# Reading an antibody interface on a Marinomonas phage tail assembly protein

The surface covered by this antibody Fv combined a positively charged patch with a more hydrophobic stretch of helices and loop. It belonged to a phage tail assembly protein from Marinomonas, possibly a single domain of it.

Target sequence: MSKELLKEKEVALSDGRIVKVRKPKLRDIRIHFSEPNLEERQIAIVGTLAQMTVDELDALDYDDFILLKDTAESFLSSTGAVA

Starting design: VH: EVQLVQSGAEVKKPGASVKVSCKASGYTFTDYYIYWVRQAPGQGLEWIGEIDPEDDETNFNEKFKSRATLTVDTSTSTAYLELSSLRSEDTAVYYCARDIFEEYWGQGTLVTVSS VL: DIQMTQSPSSLSASVGDRVTITCKASQNLLTPVAWFQQKPGKAPKGLIRSTSILESGVPSRFSGSGSGTDFTLTISSLQPEDFATYYCQQLNGNSITFGQGTKVEIK

Predicted structure:
Amino acid sequence: MSKELLKEKEVALSDGRIVKVRKPKLRDIRIHFSEPNLEERQIAIVGTLAQMTVDELDALDYDDFILLKDTAESFLSSTGAVA
Amino acid sequence: EVQLVQSGAEVKKPGASVKVSCKASGYTFTDYYIYWVRQAPGQGLEWIGEIDPEDDETNFNEKFKSRATLTVDTSTSTAYLELSSLRSEDTAVYYCARDIFEEYWGQGTLVTVSS
Amino acid sequence: DIQMTQSPSSLSASVGDRVTITCKASQNLLTPVAWFQQKPGKAPKGLIRSTSILESGVPSRFSGSGSGTDFTLTISSLQPEDFATYYCQQLNGNSITFGQGTKVEIK
Repeated sequence: MSKELLKEKEVALSDGRIVKVRKPKLRDIRIHFSEPNLEERQIAIVGTLAQMTVDELDALDYDDFILLKDTAESFLSSTGAVA
Repeated sequence: EVQLVQSGAEVKKPGASVKVSCKASGYTFTDYYIYWVRQAPGQGLEWIGEIDPEDDETNFNEKFKSRATLTVDTSTSTAYLELSSLRSEDTAVYYCARDIFEEYWGQGTLVTVSS
Repeated sequence: DIQMTQSPSSLSASVGDRVTITCKASQNLLTPVAWFQQKPGKAPKGLIRSTSILESGVPSRFSGSGSGTDFTLTISSLQPEDFATYYCQQLNGNSITFGQGTKVEIK
């Protein structure tokens, strides 16, 4: 069974909005490699995957931002923790 | 070396379709998006859309979404743009380009739409 | 929808001049810009990626900077071969937007 069909996930925010988070492609990560601050890079990647501007990101409740970030990271889950 | 080689010039009548090819070489074709840009005589660059050769996912400028089709053939490392319902304002040089990490452009394909 | 606005639309300068071209995005998406050079009858050529990184073979007189919504291409000492139209480009999630171009002419 292929996971290729899961190209996005919907996230319900605390204010009731439904935000789509795309499965990351390498391009979505690499365009932000010139940002040396890791936390700023992660924010920019979330913005890219959720198609949000900096003003929209800055207006999020922090828990909602973390939910979006965790959703983005769920596409990149590692299998190395099995043992 | 990386190369993008496009098909030759086309002359079309209004209402017809055109299909422009872009053959890539010198890199792993599926690692990079291919995007398409056109330039009408004396005008700037206009993005048409892009395709990811790995999974055929496409994104389009809304202006072209109803008339443009992007495809790839990974066995020949070739990308295609098809534009339908041509009009005189579609007369332009059409370019393919490789996205983001080292930018390479095809030589351009002149498409002329005239009665 | 994001728009990229270049300033100026055209300029005239002499060999040796410092030339500055700006590009302003209508929204801050935290994404970098690229810059392209196009000479008449030729395909565009990449100059700058990721806002400030020179493409291979690009002379060091070209530089890029900026953040947020404001981005700049600078040519520190204009050369005869730098006659061209310059475009900025931004990847907006899953779409690409070009500025309208800046034509650089020699006096």

Residues are numbered sequentially along each chain. At the start, the heavy-chain loops met target K7, K25, R27 and R30, while the light-chain loops lay mainly against I31, I43, A44 and the stretch from Q51 to V54. All structures and binding outcomes here were computed, not measured. Each design was built on the best so far, the incumbent, and compared with it.

## 1. Light-chain position 29

Changing light-chain L to Y at position 29 greatly improved predicted binding. The leucine had packed against target T53, and the tyrosine reached M52 as well, although light-chain L30 lost contact with I43. The broad ring probably covered this target loop more fully. This design became the incumbent.

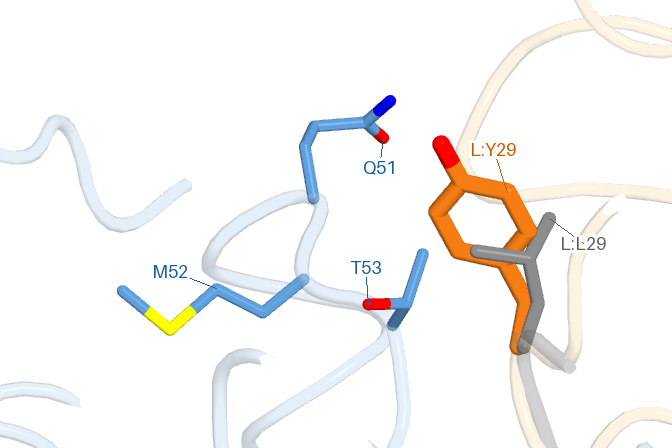
Light-chain L to Y at position 29, with the old side chain gray, the new one orange and target Q51, M52 and T53 blue. Throughout, dashed lines are the polar contacts of just the one model drawn; the text counts only contacts that most of the models share.

## 2. Light-chain positions 30 and 31

With light-chain L to Y at position 30 and T to N at position 31, predicted binding was essentially unchanged. Y30 still rested on target A44 and V54 but lacked the leucine's backbone hydrogen bond to H32. N31 only brushed target H32 and T48, whereas the threonine had packed against I31. The incumbent stayed.

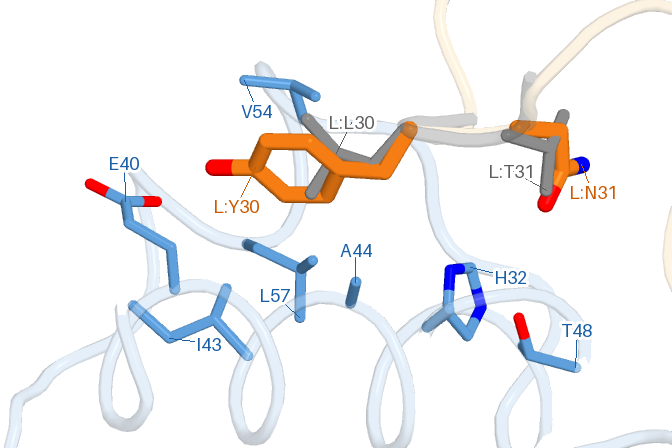
Light-chain L to Y at position 30 and T to N at position 31, near target H32, A44, T48 and V54.

## 3. Light-chain position 32

Light-chain P to I at position 32 was predicted to be severely damaging. Both residues packed against target I31, so the contacts did not explain the loss. Proline restricts the backbone and may have held the loop in shape.

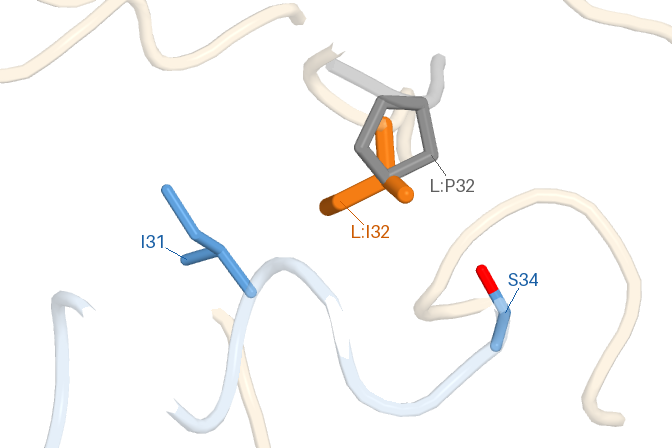
Light-chain P to I at position 32, beside target I31 and S34.

## 4. Light-chain positions 91 and 93

Light-chain L to V at position 91, with G to P at position 93, was predicted to be tolerated. The shorter valine gave up packing on target R27 and I31, while the proline turned glancing contacts into packing on T48 and Q51 and a backbone hydrogen bond to R22. Loss and gain may have cancelled, and neither change was kept.

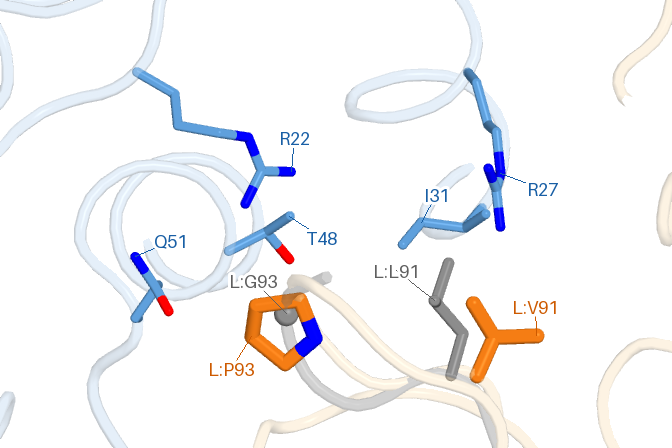
Light-chain L to V at position 91 and G to P at position 93, with target R22, R27, I31, T48 and Q51.

## 5. Heavy-chain position 33

The predicted effect of heavy-chain Y to D at position 33 was negative. Packing on target K25 and R27 gave way to salt bridges with both, and light-chain N94 gained a hydrogen bond to R22. However, heavy-chain D55 lost its bridge to K25, and light-chain L30 its bond to H32. Another carboxylate may have crowded an already acidic site.

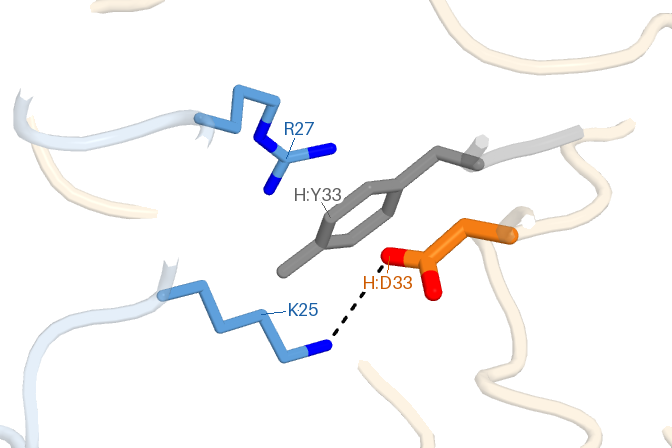
Heavy-chain Y to D at position 33, facing target K25 and R27.

## 6. Light-chain position 29

Light-chain Y to P at position 29 sharply reduced predicted binding. The tyrosine had covered target M52 and T53, but the proline design could not be placed reliably on the target. Proline removed the aromatic surface and may also have distorted the loop.

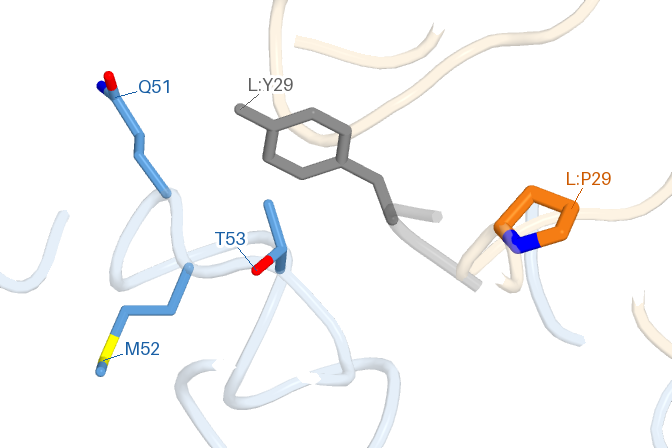
Light-chain Y to P at position 29, with target Q51, M52 and T53.

## 7. Heavy-chain position 33

Heavy-chain Y to V at position 33 left the design level by the score. Valine only grazed target K25 and R27, where tyrosine had packed against both. The ring thus appeared dispensable, and a small neutral residue suited the site better than aspartate had. The incumbent was retained.

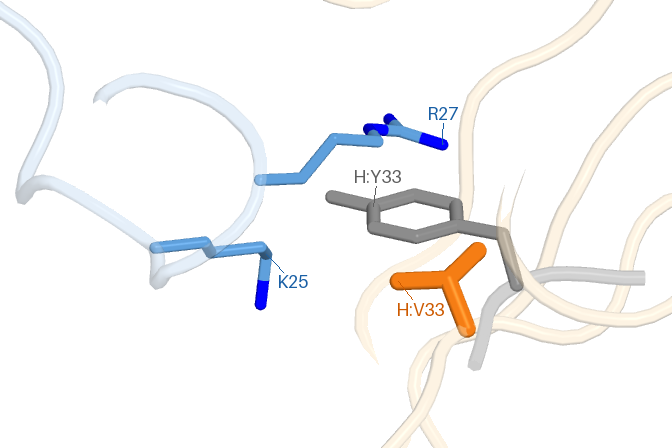
Heavy-chain Y to V at position 33, beside target K25 and R27.

## 8. Light-chain position 29

Light-chain Y to V at position 29 made the design far inferior by the score. In place of tyrosine's packing on target M52 and T53, there was no trustworthy bound arrangement. Leucine had reached T53 and tyrosine further, suggesting that reach mattered beyond hydrophobicity alone.

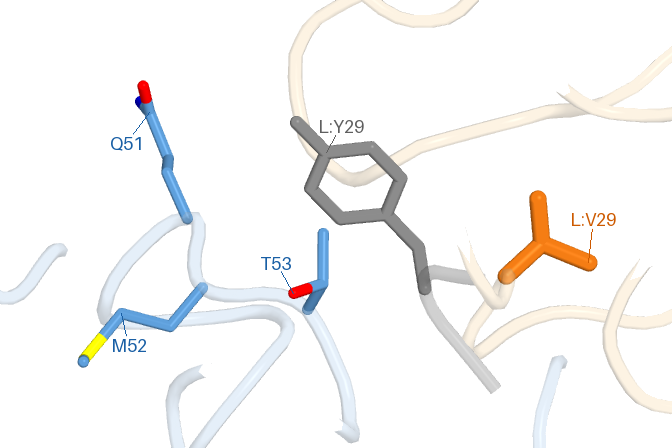
Light-chain Y to V at position 29, with target Q51, M52 and T53.

## 9. Heavy-chain position 50

Predicted binding was reduced by heavy-chain E to I at position 50. The salt bridge with target R27 became a faint contact. Light-chain G93 gained a backbone hydrogen bond to R27, but light-chain L91 lost its packing on R27 and I31, and heavy-chain E57 its bridge to K25. The glutamate probably positioned the arginine as well as balancing its charge.

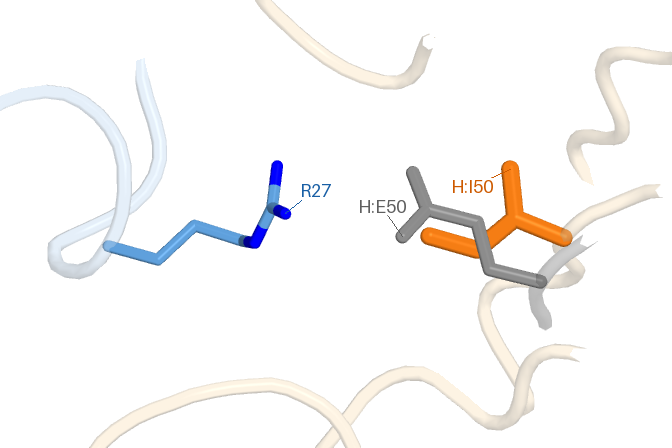
Heavy-chain E to I at position 50, opposite target R27.

## 10. Heavy-chain position 55 and light-chain position 50

Heavy-chain D to E at position 55 and light-chain S to F at position 50 together had a negative predicted effect. The longer acid preserved the salt bridges to target K7 and K25. The phenylalanine packed on target I31, whereas serine had just skimmed S34. These contacts offered no explanation, and neither change could be singled out.

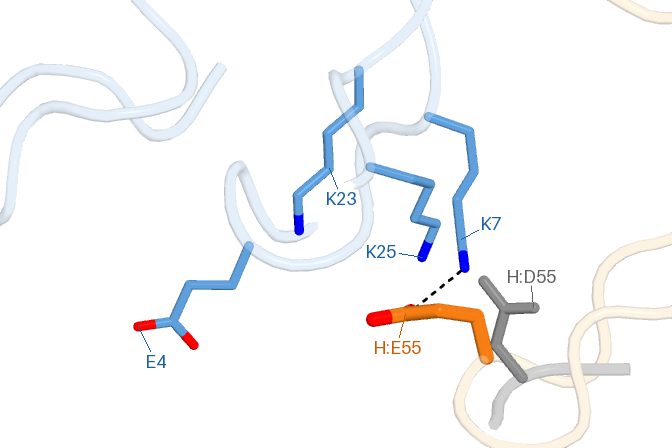
Heavy-chain D to E at position 55 and light-chain S to F at position 50, with target residues including K7 and K25.

## 11. Heavy-chain positions 33 and 52

Heavy-chain Y to I at position 33, with D to E at position 52, left predicted binding about the same. Isoleucine kept the packing on target K25 but not R27, and glutamate bridged to K25 as aspartate had. Heavy-chain D55 lost its K25 bridge and light-chain L30 its bond to H32, at no evident net cost. The pair was not kept.

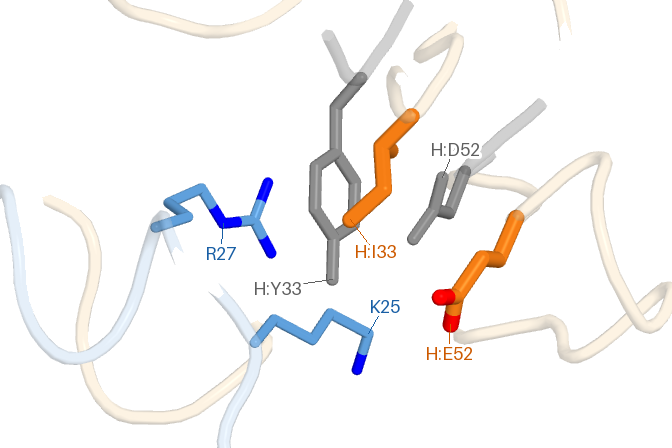
Heavy-chain Y to I at position 33 and D to E at position 52, near target K25 and R27.

## 12. Light-chain position 28

Light-chain N to M at position 28 was predicted to be damaging. Both residues packed on target V54 and hydrogen-bonded to it, backbone to backbone. Light-chain L30 regained I43 but lost its bond to H32, and heavy-chain D55 lost its bridge to K7. The local contacts left the decline unexplained.

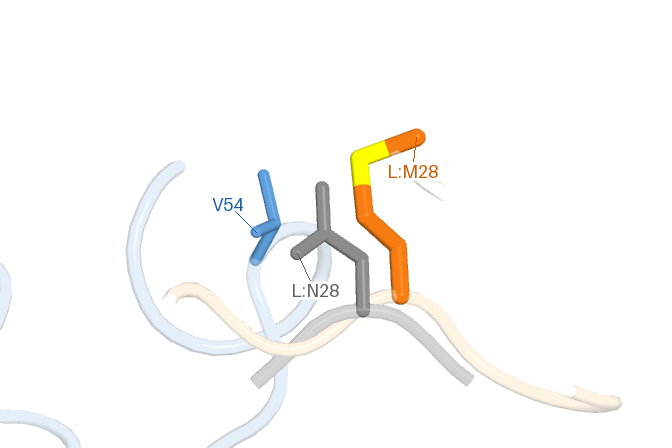
Light-chain N to M at position 28, against target V54.

## 13. Light-chain position 28

With light-chain N to L at position 28, predicted binding was greatly reduced. The contacts with target V54 again survived, and light-chain L30 again traded H32 for I43. Since both hydrophobic replacements fared poorly, the small polar asparagine may have supported the loop's conformation.

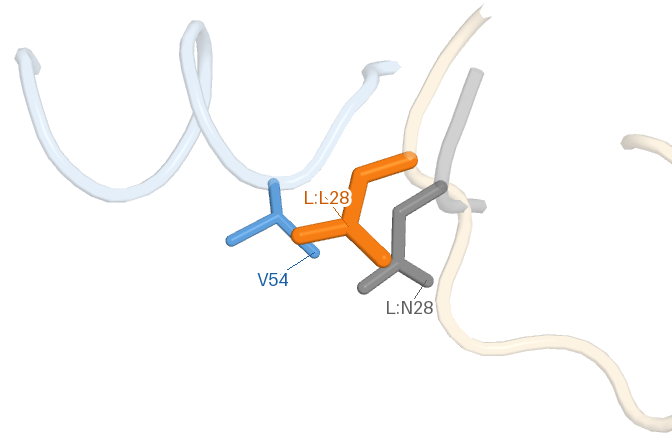
Light-chain N to L at position 28, against target V54.

## 14. Heavy-chain positions 32 and 52

Heavy-chain Y to R at position 32, with D to M at position 52, was predicted to be advantageous. The tyrosine had made no lasting contact, and the arginine sat near the like charge of target R30. Methionine gave up aspartate's packing and salt bridge with K25. The contacts did not account for the gain, though thinning the acidic cluster may have helped. Both changes entered the incumbent, with neither tested alone.

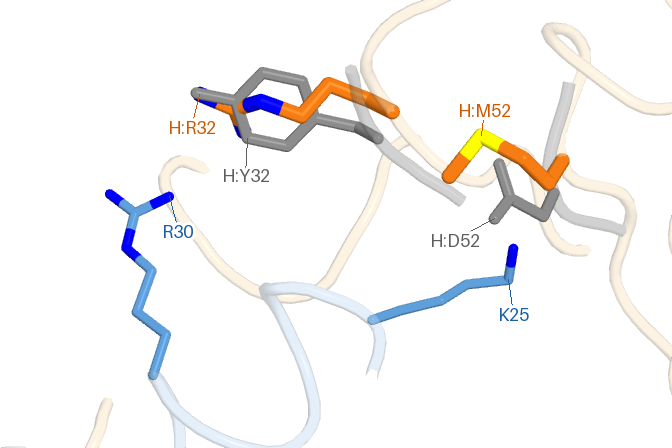
Heavy-chain Y to R at position 32 and D to M at position 52, with target K25 and R30.

## 15. Light-chain position 31

Light-chain T to V at position 31 improved predicted binding. Threonine had lightly touched target I31, H32 and T48, and valine brushed only H32 and T48, while light-chain N94 lost its hydrogen bond to Q51. No new contact explained the result, but a methyl may have suited this spot better than a hydroxyl. The change was carried forward.

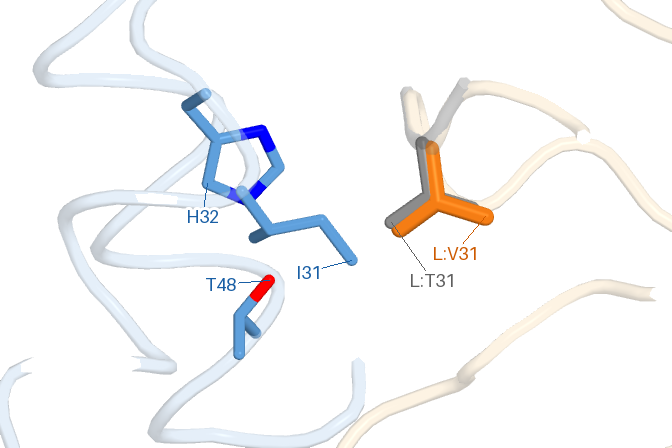
Light-chain T to V at position 31, near target I31, H32 and T48.

## 16. Light-chain position 32

The predicted effect of light-chain P to L at position 32 was strongly negative. Proline's packing on target I31 was replaced by a marginal contact with S34. Together with the isoleucine result, this suggested that the compact, rigid ring mattered more than hydrophobic bulk.

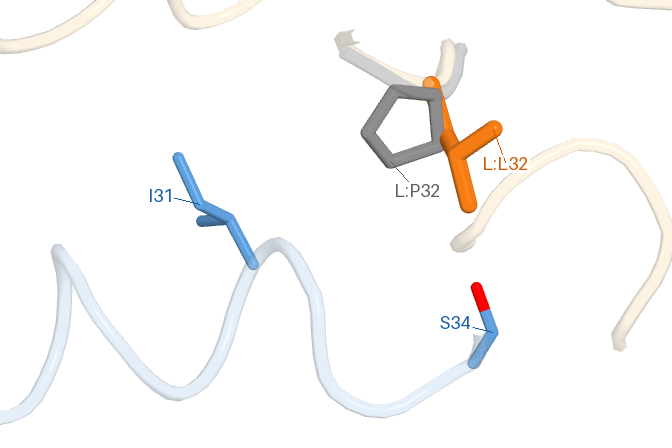
Light-chain P to L at position 32, beside target I31 and S34.

## 17. Heavy-chain position 55

Heavy-chain D to K at position 55 was predicted to be tolerated. The salt bridge to target K25 vanished, and lysine found no stable partner. New contacts may have compensated: heavy-chain F101 packed on R27, and light-chain L30 and N92 hydrogen-bonded to H32 and Q51, respectively. The incumbent kept its aspartate.

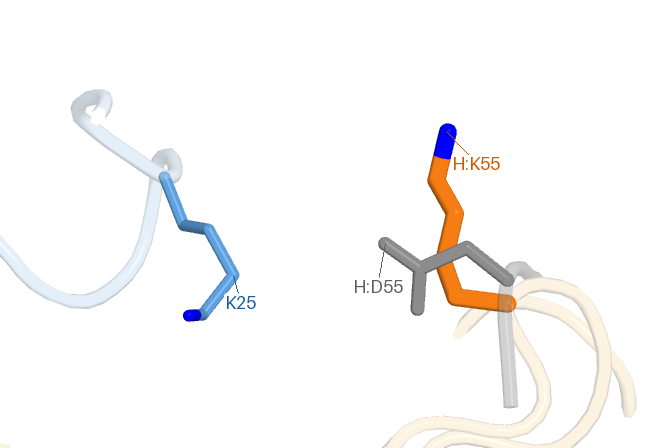
Heavy-chain D to K at position 55, near target K25.

## 18. Heavy-chain positions 33 and 99

Heavy-chain Y to L at position 33, with D to N at position 99, was inferior by the score. Leucine lost the packing on target K25 and only skimmed R27, while neutral asparagine lost the salt bridge to R27. Heavy-chain D55 also released K25, heavy-chain R32 no longer lay near R30, and light-chain L30 regained its bond to H32. Because valine had been tolerated at position 33, the missing charge at 99 was the likelier cause, though it was not isolated.

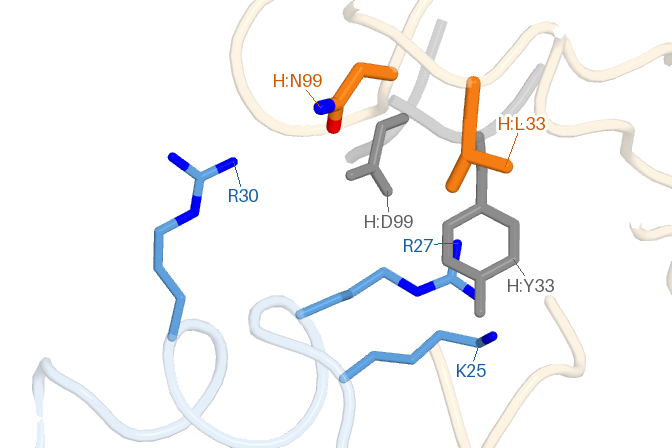
Heavy-chain Y to L at position 33 and D to N at position 99, with target K25, R27 and R30.

## What the target wants from a binder

The best design came from step 15. It carried light-chain L to Y at position 29 and T to V at position 31, plus heavy-chain Y to R at position 32 and D to M at position 52. Its predicted binding was greatly improved over the start, and its interface was modelled with confidence.

Final design: VH: EVQLVQSGAEVKKPGASVKVSCKASGYTFTDRYIYWVRQAPGQGLEWIGEIMPEDDETNFNEKFKSRATLTVDTSTSTAYLELSSLRSEDTAVYYCARDIFEEYWGQGTLVTVSS VL: DIQMTQSPSSLSASVGDRVTITCKASQNYLVPVAWFQQKPGKAPKGLIRSTSILESGVPSRFSGSGSGTDFTLTISSLQPEDFATYYCQQLNGNSITFGQGTKVEIK

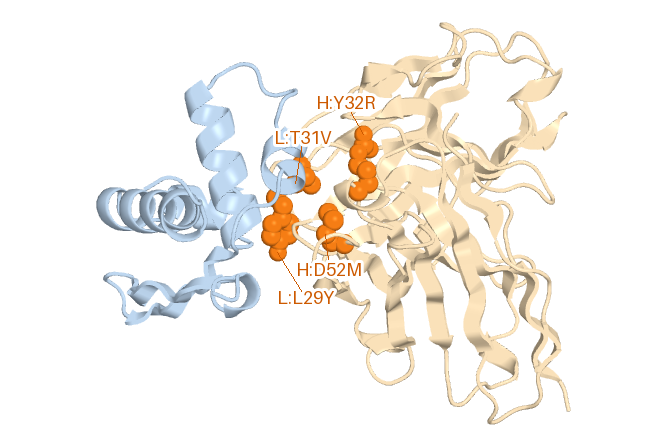
The whole final complex, with the target pale blue, the binder pale orange and side chains that differ from the start as orange spheres.

The predictions favored a precisely shaped first light-chain loop: N28 pairing with the backbone of target V54, a large aromatic residue at 29 covering Q51 to T53, valine at 31, and P32 against target I31. Short side chains at 29, hydrophobic replacements at 28 and aliphatic substitutes for P32 were the changes to avoid.

On the heavy-chain side, the predictions favored acids aimed at target R27, from E50 and probably D99. Target K25 was less demanding, since the acid at 52 or 55 could be lost in designs that held level or improved. Position 33 accepted tyrosine or a smaller neutral residue such as valine, but adding another acid there was disfavored.